# Fitting a helical minibinder to primosomal replication protein N

This site on primosomal replication protein N, from Betaproteobacteria, poses a problem of mixed chemistry. Its strands expose valine, isoleucine and leucine alongside charged side chains, with a proline-containing loop and a polar, basic loop nearby. A binder has to cover nonpolar surface while compensating any polar groups it takes out of water.

Target sequence: MNRVELTGDLTERLALRYTPAGVPVTECRIRHESEQVEAGMPRRVECEIPAIGLGDAAKWLQAATTGSAVRVTGFLAAKSRNSKQLVLHIEQLEFLEGN

Starting binder, 91 residues: GRAIRRAQLRVKDAYVRHFRREIRAARTRAELEAVREEYDFYATIFSYDLARAAYQVDPRKDSRALIREIEREGLRMIERMLREKFRELSQ

Backbone model:
């Protein structure tokens, strides 16, 4: 099992790219803030996570306004071959209504 | 089947052709490092492209062994070109 669900703000969206086979790719970052309960105590969590979308997800990300609140689901993978850095592969993207 | 293999070979050929062009165009070690970084990134997506091609032909067939075979060959070809070019630019 490798499934992640995350909410945050969409930031640092890179220009649309394509794989050599023509699949669209969008790289971005998601800024996350929350309060969690860890070992019985509240803890504030702040982080920024690199993410990518392939195919339709790439197009959804390109249509998004930077700063948009989103809920994403997907899976973690290596950012590049032989890298220990991770990236979130977005499978589902929902724009959250904000004020 | 044969249709799946043909579709997947077209994906491999596209990857090999793309990186051959990029590798040949690199004039400095810095430019070649940028190509290697791009390759390392897209190499993580290559099996997805192969799986997608197989799915578009016949979504009910298990093509995992064929994907691994074709992926290995494509990566080997590109990595050889990268190694040879790095050696060339080191002299």
């Amino acid at each position: 099992m490798n499934r992640v669900e995350l909410t945050g703000d969409l930031t640092e969206r890179l220009a649309l790219r394509y794989t050599p086979a023509g699949v669209p790719v969008t790289e971005c970052r998601i800024r996350h803030e929350s309060e969690q309960v860890e070992a019985g105590m509240p803890r504030r969590v702040e982080c920024e996570i690199p993410a990518i979308g392939l195919g339709d997800a790439a197009k959804w990300l390109q249509a998004a306004t930077t700063g948009s609140a989103v809920r994403v689901t997907g899976f973690l993978a290596a950012k590049s071959r032989n890298s220990k850095q991770l990236v979130l592969h977005i499978e589902q993207l929902e724009f959250l209504e904000g004020n | 089947g044969r249709a799946i293999r043909r579709a997947q070979l077209r994906v491999k050929d596209a990857y090999v052709r793309h990186f051959r062009r990029e590798i040949r165009a690199a004039r400095t070690r810095a430019e070649l490092e940028a190509v290697r970084e791009e390759y390392d990134f897209y190499a993580t997506i290559f099996s997805y492209d192969l799986a997608r091609a197989a799915y578009q032909v016949d979504p009910r067939k298990d093509s995992r062994a064929l994907i691994r075979e074709i992926e290995r060959e494509g990566l080997r070809m590109i990595e050889r070109m990268l190694r040879e070019k790095f050696r060339e630019l080191s002299q």

The binder's helix 2 lies against the strands, helix 1 meets the target loop at Pro20 and Ala21, and helix 3 reaches target Arg81 in the basic loop. All structures and binding outcomes here are computed, and none is measured. Each mutant is built on the best design so far, the working design, and compared with it.

## D49E

D49E, in helix 2, is predicted to leave binding about the same. Glutamate keeps the aspartate's hydrogen bond to target Thr19 and its contact with Val23, while trading contact with Ala21 for packing against Thr19. The longer acid seems to do much the same job, and Asp49 stays.

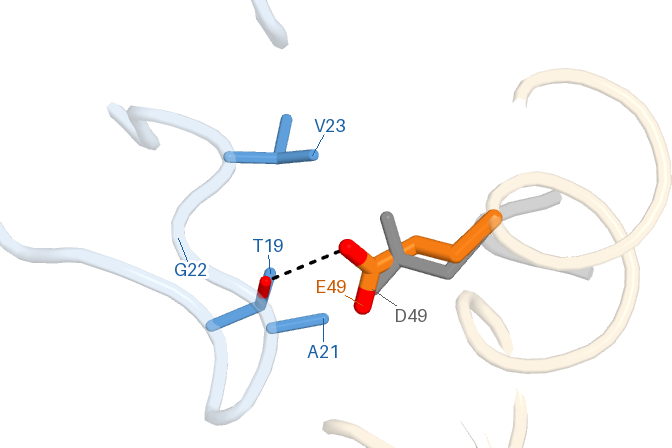
D49E, with the old side chain in gray, the new one in orange, and target Thr19, Ala21, Gly22 and Val23 in blue. In every panel, a dashed line is a polar contact in that particular model; only those that persist from model to model count as bonds in the text.

## I45F

I45F, also in helix 2, is expected to help. Isoleucine rests on target Leu54 alone, whereas phenylalanine also reaches Thr19, Ile52 and His89. The broad ring probably covers strand surface that the smaller side chain leaves open. Phe45 enters the working design.

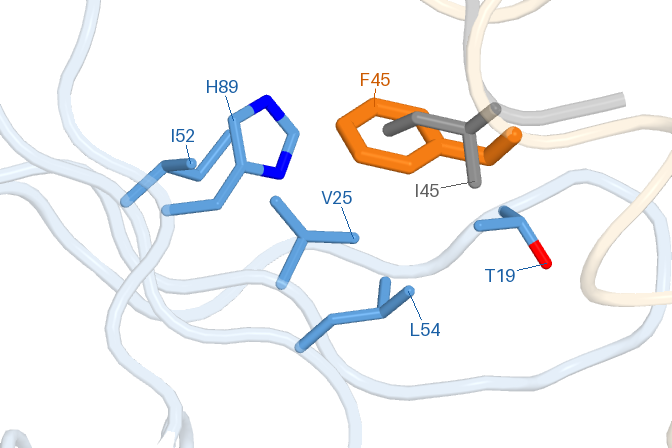
I45F among target Thr19, Val25, Ile52, Leu54 and His89.

## A14I, Y42K and T44W

The mutant combining A14I in helix 1 with Y42K and T44W in helix 2 is predicted to bind far worse. Ile14 meets target Pro20 more fully than alanine does. Lys42 keeps Pro20 but loses the tyrosine's packing on target Tyr18 and Thr19 and its hydrogen bond to the Tyr18 backbone. Position 44 exchanges target Ser80 for Ala77 and His89, while binder Phe45 loses His89. Lost ring packing and crowding are both plausible causes, but this mutant cannot separate them, and none of its mutations is kept.

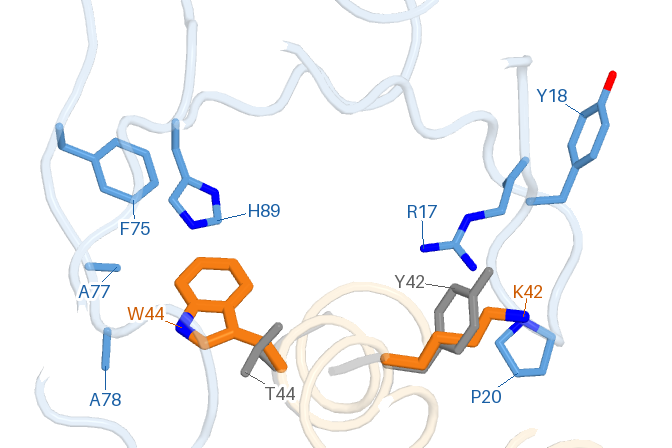
Y42K and T44W, with target residues including Tyr18, Pro20, Ala77 and His89.

## D40S

D40S, in helix 2, is computed to be roughly neutral. The aspartate's packing against target Arg81 disappears, but the hydrogen bond between their backbones survives. Since that bond needs no particular side chain, it may explain the tolerance. The working design retains Asp40.

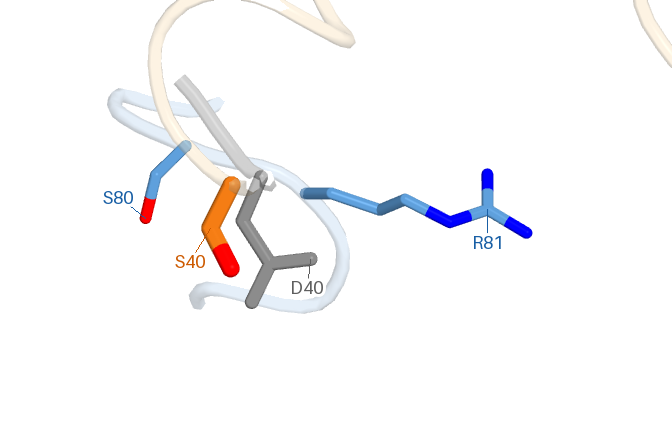
D40S beside target Ser80 and Arg81.

## F41V

F41V is expected to hurt. From helix 2, the phenylalanine spans target Arg17, Val25, Glu27 and Ile52, but valine touches only Ser80. Nearby, binder Tyr42 loses its hydrogen bond and packing with target Tyr18, and binder Phe45 loses His89. The ring therefore seems both to cover its own patch and to seat its neighbors. Phe41 stays.

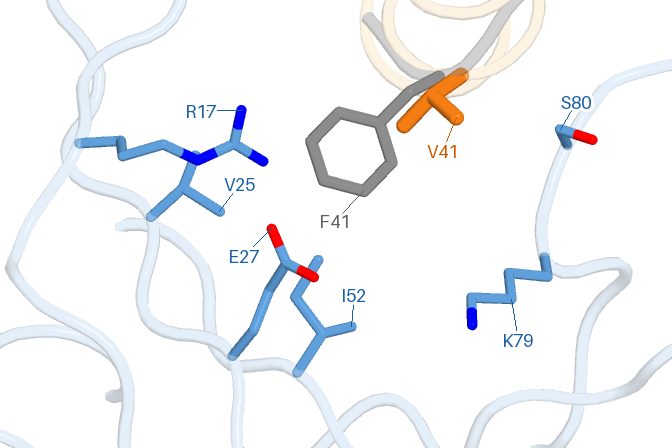
F41V with target Arg17, Val25, Glu27, Ile52, Lys79 and Ser80.

## E79D

E79D, in helix 3, is computed to be favorable and is carried forward. Both acids form a salt bridge with target Arg81, so the contacts do not explain the gain. One possibility is that the shorter aspartate gives up less conformational freedom when it pairs.

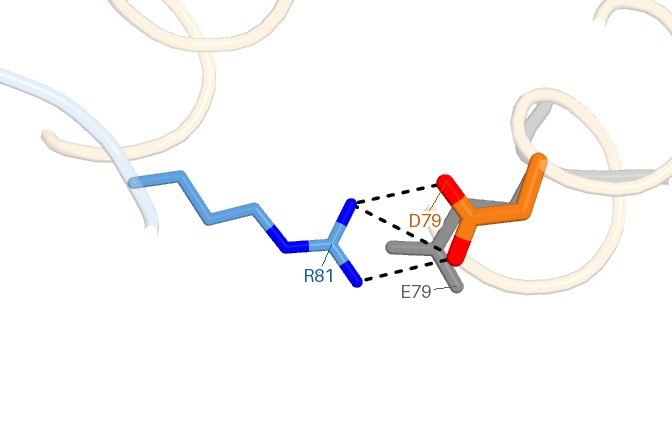
E79D and target Arg81.

## Y42F, Y48H and R83E

With Y42F and Y48H in helix 2 and R83E in helix 3, the design is predicted to bind better. Phe42 gives up the hydrogen bond to the backbone of target Tyr18, yet still lies against Tyr18, Thr19 and Pro20 and now meets Arg17. His48 keeps target Leu54 and drops Val23, and binder Phe45 loses a contact with target Val25. Neither residue at binder position 83 engages the target consistently.

The tyrosine hydroxyl at 42 is evidently dispensable in this combination, although no single mutation can be credited with the gain. All three join the working design.

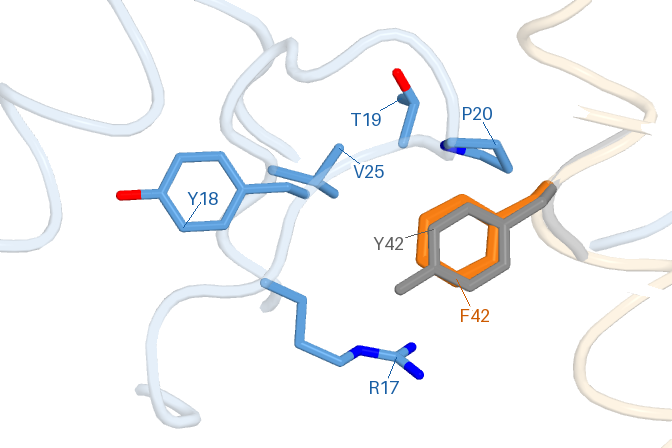
Y42F with target Arg17, Tyr18, Thr19, Pro20 and Val25.

## F41R

F41R is computed to be strongly unfavorable. Arginine forms a salt bridge with target Glu27 and touches Ser80, but it abandons the ring's packing on Val25 and Ile52 and brings positive charge close to target Arg17. Binder Phe45 again loses His89. Further salt bridges appear, from binder Glu38 to target Arg17 and from binder Asp40 to target Arg81, without rescuing the mutant. As with valine, the lost ring is the likely problem, perhaps compounded here by repulsion. Phe41 is retained.

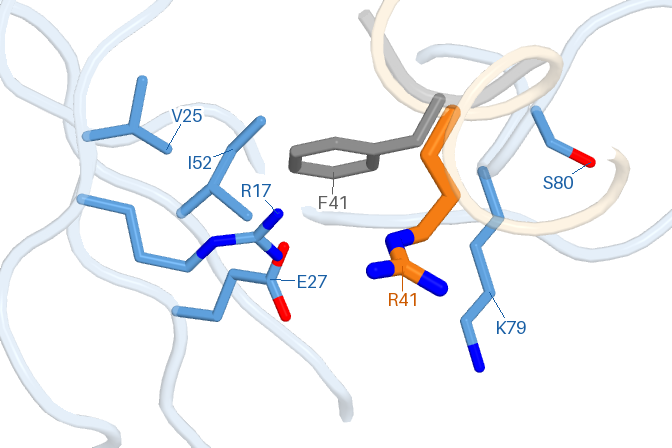
F41R with target Arg17, Val25, Glu27, Ile52, Lys79 and Ser80.

## L75W

The helix 3 mutation L75W is expected to hurt. Leucine only grazes target Arg81, while tryptophan lies against it. That arginine also gains packing from binder Tyr39 and a salt bridge from binder Asp40. These added contacts do not account for the result, though the bulky indole may be hard to accommodate. Leu75 stays.

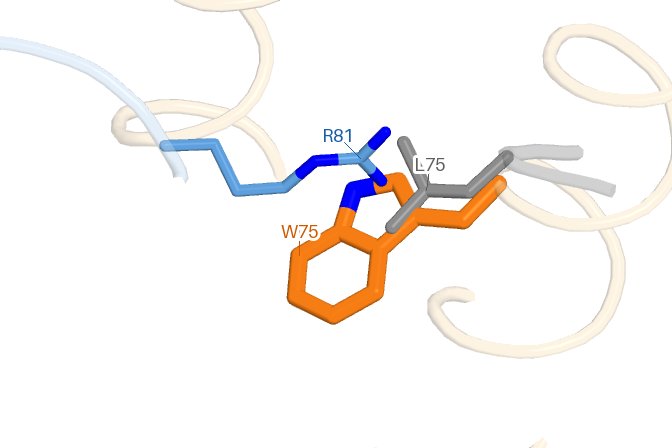
L75W next to target Arg81.

## D40G

For D40G, predicted binding is essentially unchanged. Glycine loses the aspartate's packing on target Arg81 but preserves their backbone hydrogen bond, and the backbones of binder residues 40 and 41 gain hydrogen bonds to target Ser80. Together with the serine mutant, this suggests that position 40 works mainly through its main chain. The mutation is not adopted.

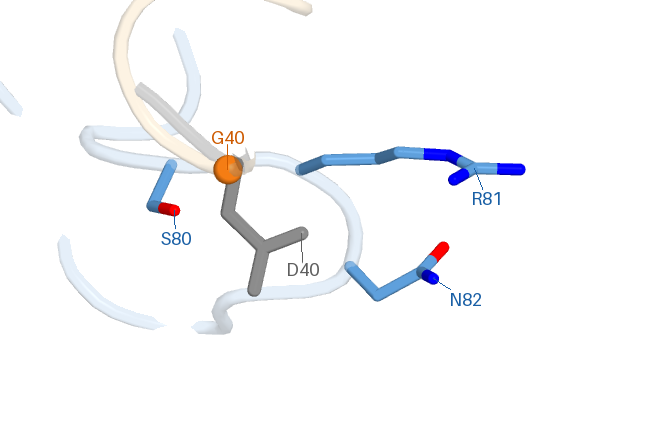
D40G alongside target Ser80, Arg81 and Asn82.

## T44W

T44W on its own is expected to hurt badly. Threonine sits against target Ser80, and tryptophan spreads over Ala78, Ser80 and Arg81, while binder Tyr39 adds packing on Arg81. The contacts show no obvious defect, but both mutants carrying Trp44 fare very poorly, which suggests too little room between helix 2 and this loop. Thr44 remains.

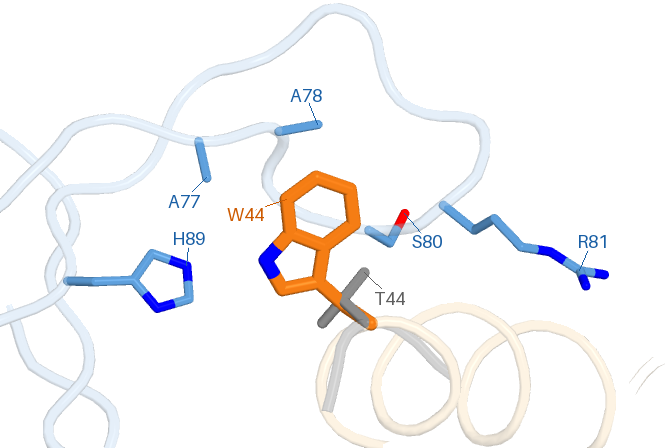
T44W with target Ala77, Ala78, Ser80, Arg81 and His89.

## Y15A

The Y15A mutant is predicted to bind far worse. Tyr15 projects from helix 1 onto target Pro20, and with alanine in its place the binder can no longer be positioned reliably, so there are no new contacts to interpret. Aromatic rings pair well with proline, and this one may anchor helix 1, though it could also support the binder's own fold. Tyr15 is kept.

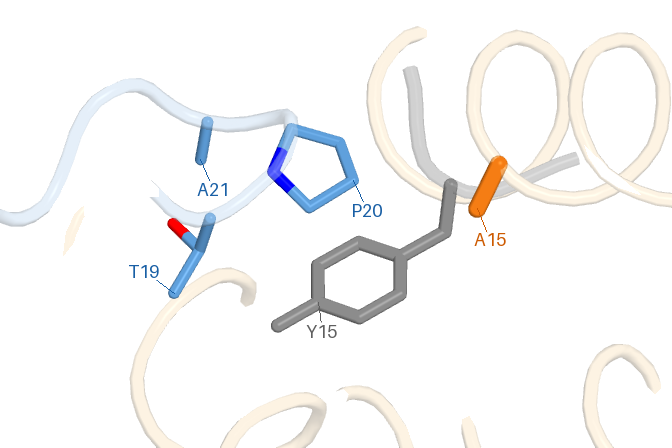
Y15A near target Thr19, Pro20 and Ala21.

## F45T, D49T and D79Y

Together, F45T, D49T and D79Y are computed to be highly unfavorable. Thr45 holds target Thr19 and Leu54 but falls short of Ile52 and His89. Thr49 touches target Val23 in place of Thr19 and Ala21, losing the hydrogen bond to Thr19. Tyr79 cannot form the salt bridge to target Arg81, which also loses its hydrogen bond from binder Tyr39. Binder Phe42 parts from target Arg17, while binder Ala14 and Tyr15 pick up target Ala21. With so much changing, the blame cannot be apportioned, and the working design stands.

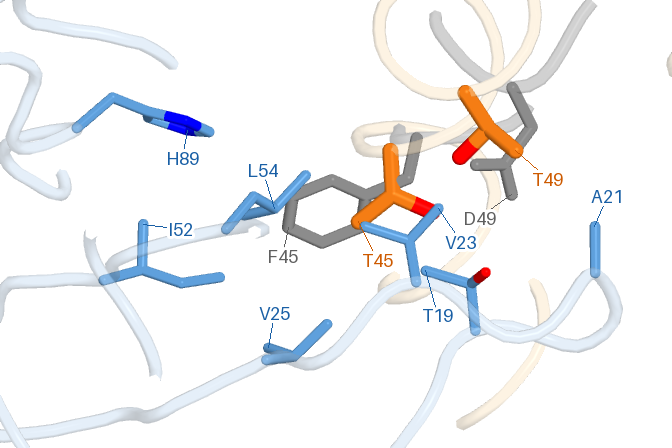
F45T and D49T, with target residues including Thr19, Ala21, Val23, Ile52, Leu54 and His89.

## D79Y

Alone, D79Y gives a design predicted to bind worse. Tyrosine finds no lasting contact with the target, and target Arg81 loses both the salt bridge and the hydrogen bond from binder Tyr39. The penalty is smaller than in the preceding triple mutant, implying that F45T, D49T or both add damage there. Asp79 stays.

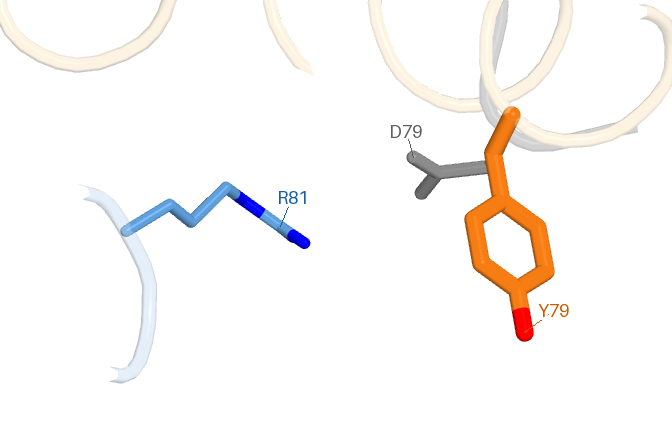
D79Y and target Arg81.

## D79W

D79W is computed to be unfavorable. Tryptophan fails to settle on the target, and the salt bridge and the binder's Tyr39 hydrogen bond to target Arg81 vanish again. The shared pattern suggests that the acid holds the arginine where Tyr39 can reach it. The working design keeps its aspartate.

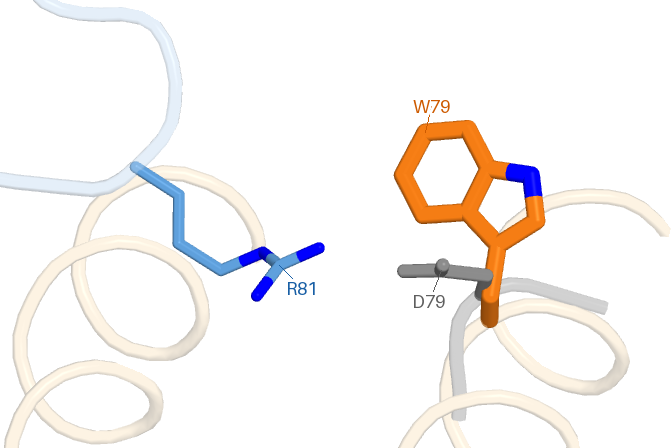
D79W and target Arg81.

## F45H

F45H is expected to hurt. Histidine retains target Leu54 but loses Thr19, Ile52 and His89, and binder His48 slips off Leu54. Aromaticity alone seems insufficient, since the smaller, more polar imidazole is probably a poor cover for this largely nonpolar patch. Phe45 remains.

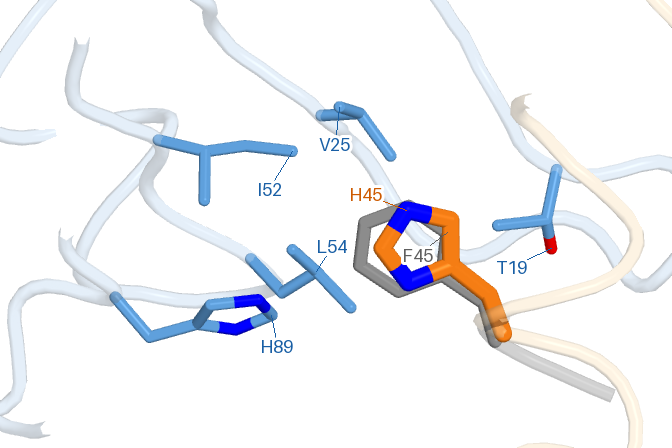
F45H among target Thr19, Val25, Ile52, Leu54 and His89.

## L32A

L32A, early in helix 2, is expected to make little difference. Neither leucine nor alanine is in regular contact with the target, which fits a position outside the interface. Leu32 is left in place.

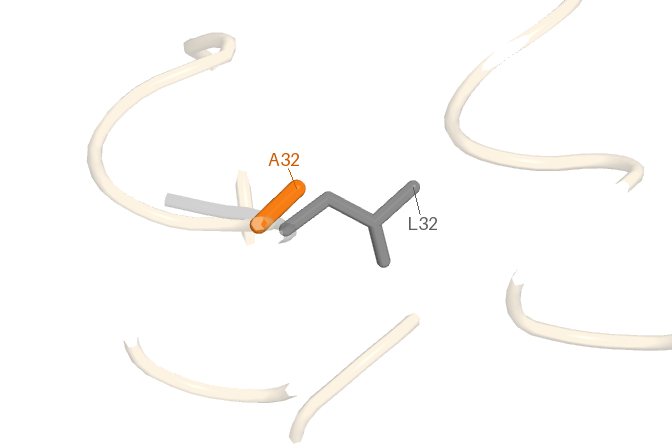
L32A, with no target residue near enough to be drawn.

## The final design

The best design of the run carries I45F, E79D, Y42F, Y48H and R83E. It is predicted to bind far better than the starting binder, and its interface is modelled with confidence.

Final sequence: GRAIRRAQLRVKDAYVRHFRREIRAARTRAELEAVREEYDFFATFFSHDLARAAYQVDPRKDSRALIREIEREGLRMIDRMLEEKFRELSQ

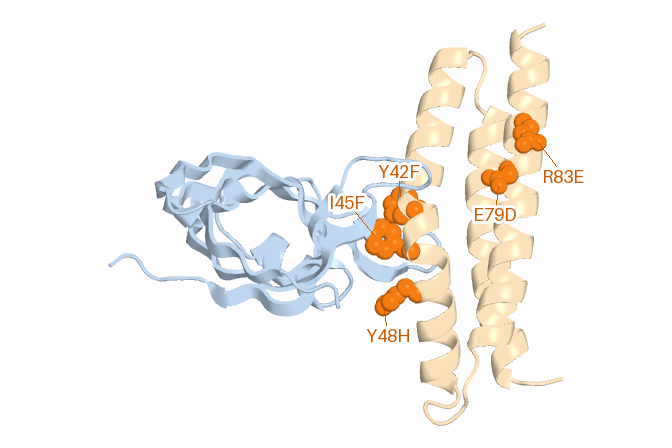
The final complex, with the target in pale blue, the binder in pale orange, and side chains that differ from the start as orange spheres.

## What this target wants from a binder

The predictions favor an aromatic face on helix 2. Binder Phe41 covers target Arg17, Val25, Glu27 and Ile52, and binder Phe45 covers target Thr19, Ile52, Leu54 and His89. Binder Phe42 follows the target from Arg17 to Pro20, although that position is only ever mutated alongside others. From helix 1, Tyr15 appears important against target Pro20, where binder His18 and Phe19 join it.

At target Arg81, the predictions favor an acid at binder position 79, aspartate over glutamate, supported by hydrogen bonds from binder Tyr39 and the backbone of residue 40. That residue can be aspartate, serine or glycine, and either acid at binder position 49 can hydrogen-bond to target Thr19.

They disfavor replacing binder Phe41 or Phe45 with smaller or more polar residues, trimming Tyr15 to alanine, exchanging Asp79 for an aromatic, and putting tryptophan at 44 or 75, where the more compact threonine and leucine do better. Extra contacts alone do not improve predicted binding here. The favored pattern is nonpolar rings over the strands and the proline, with modest side chains and a matching charge beside the basic loop.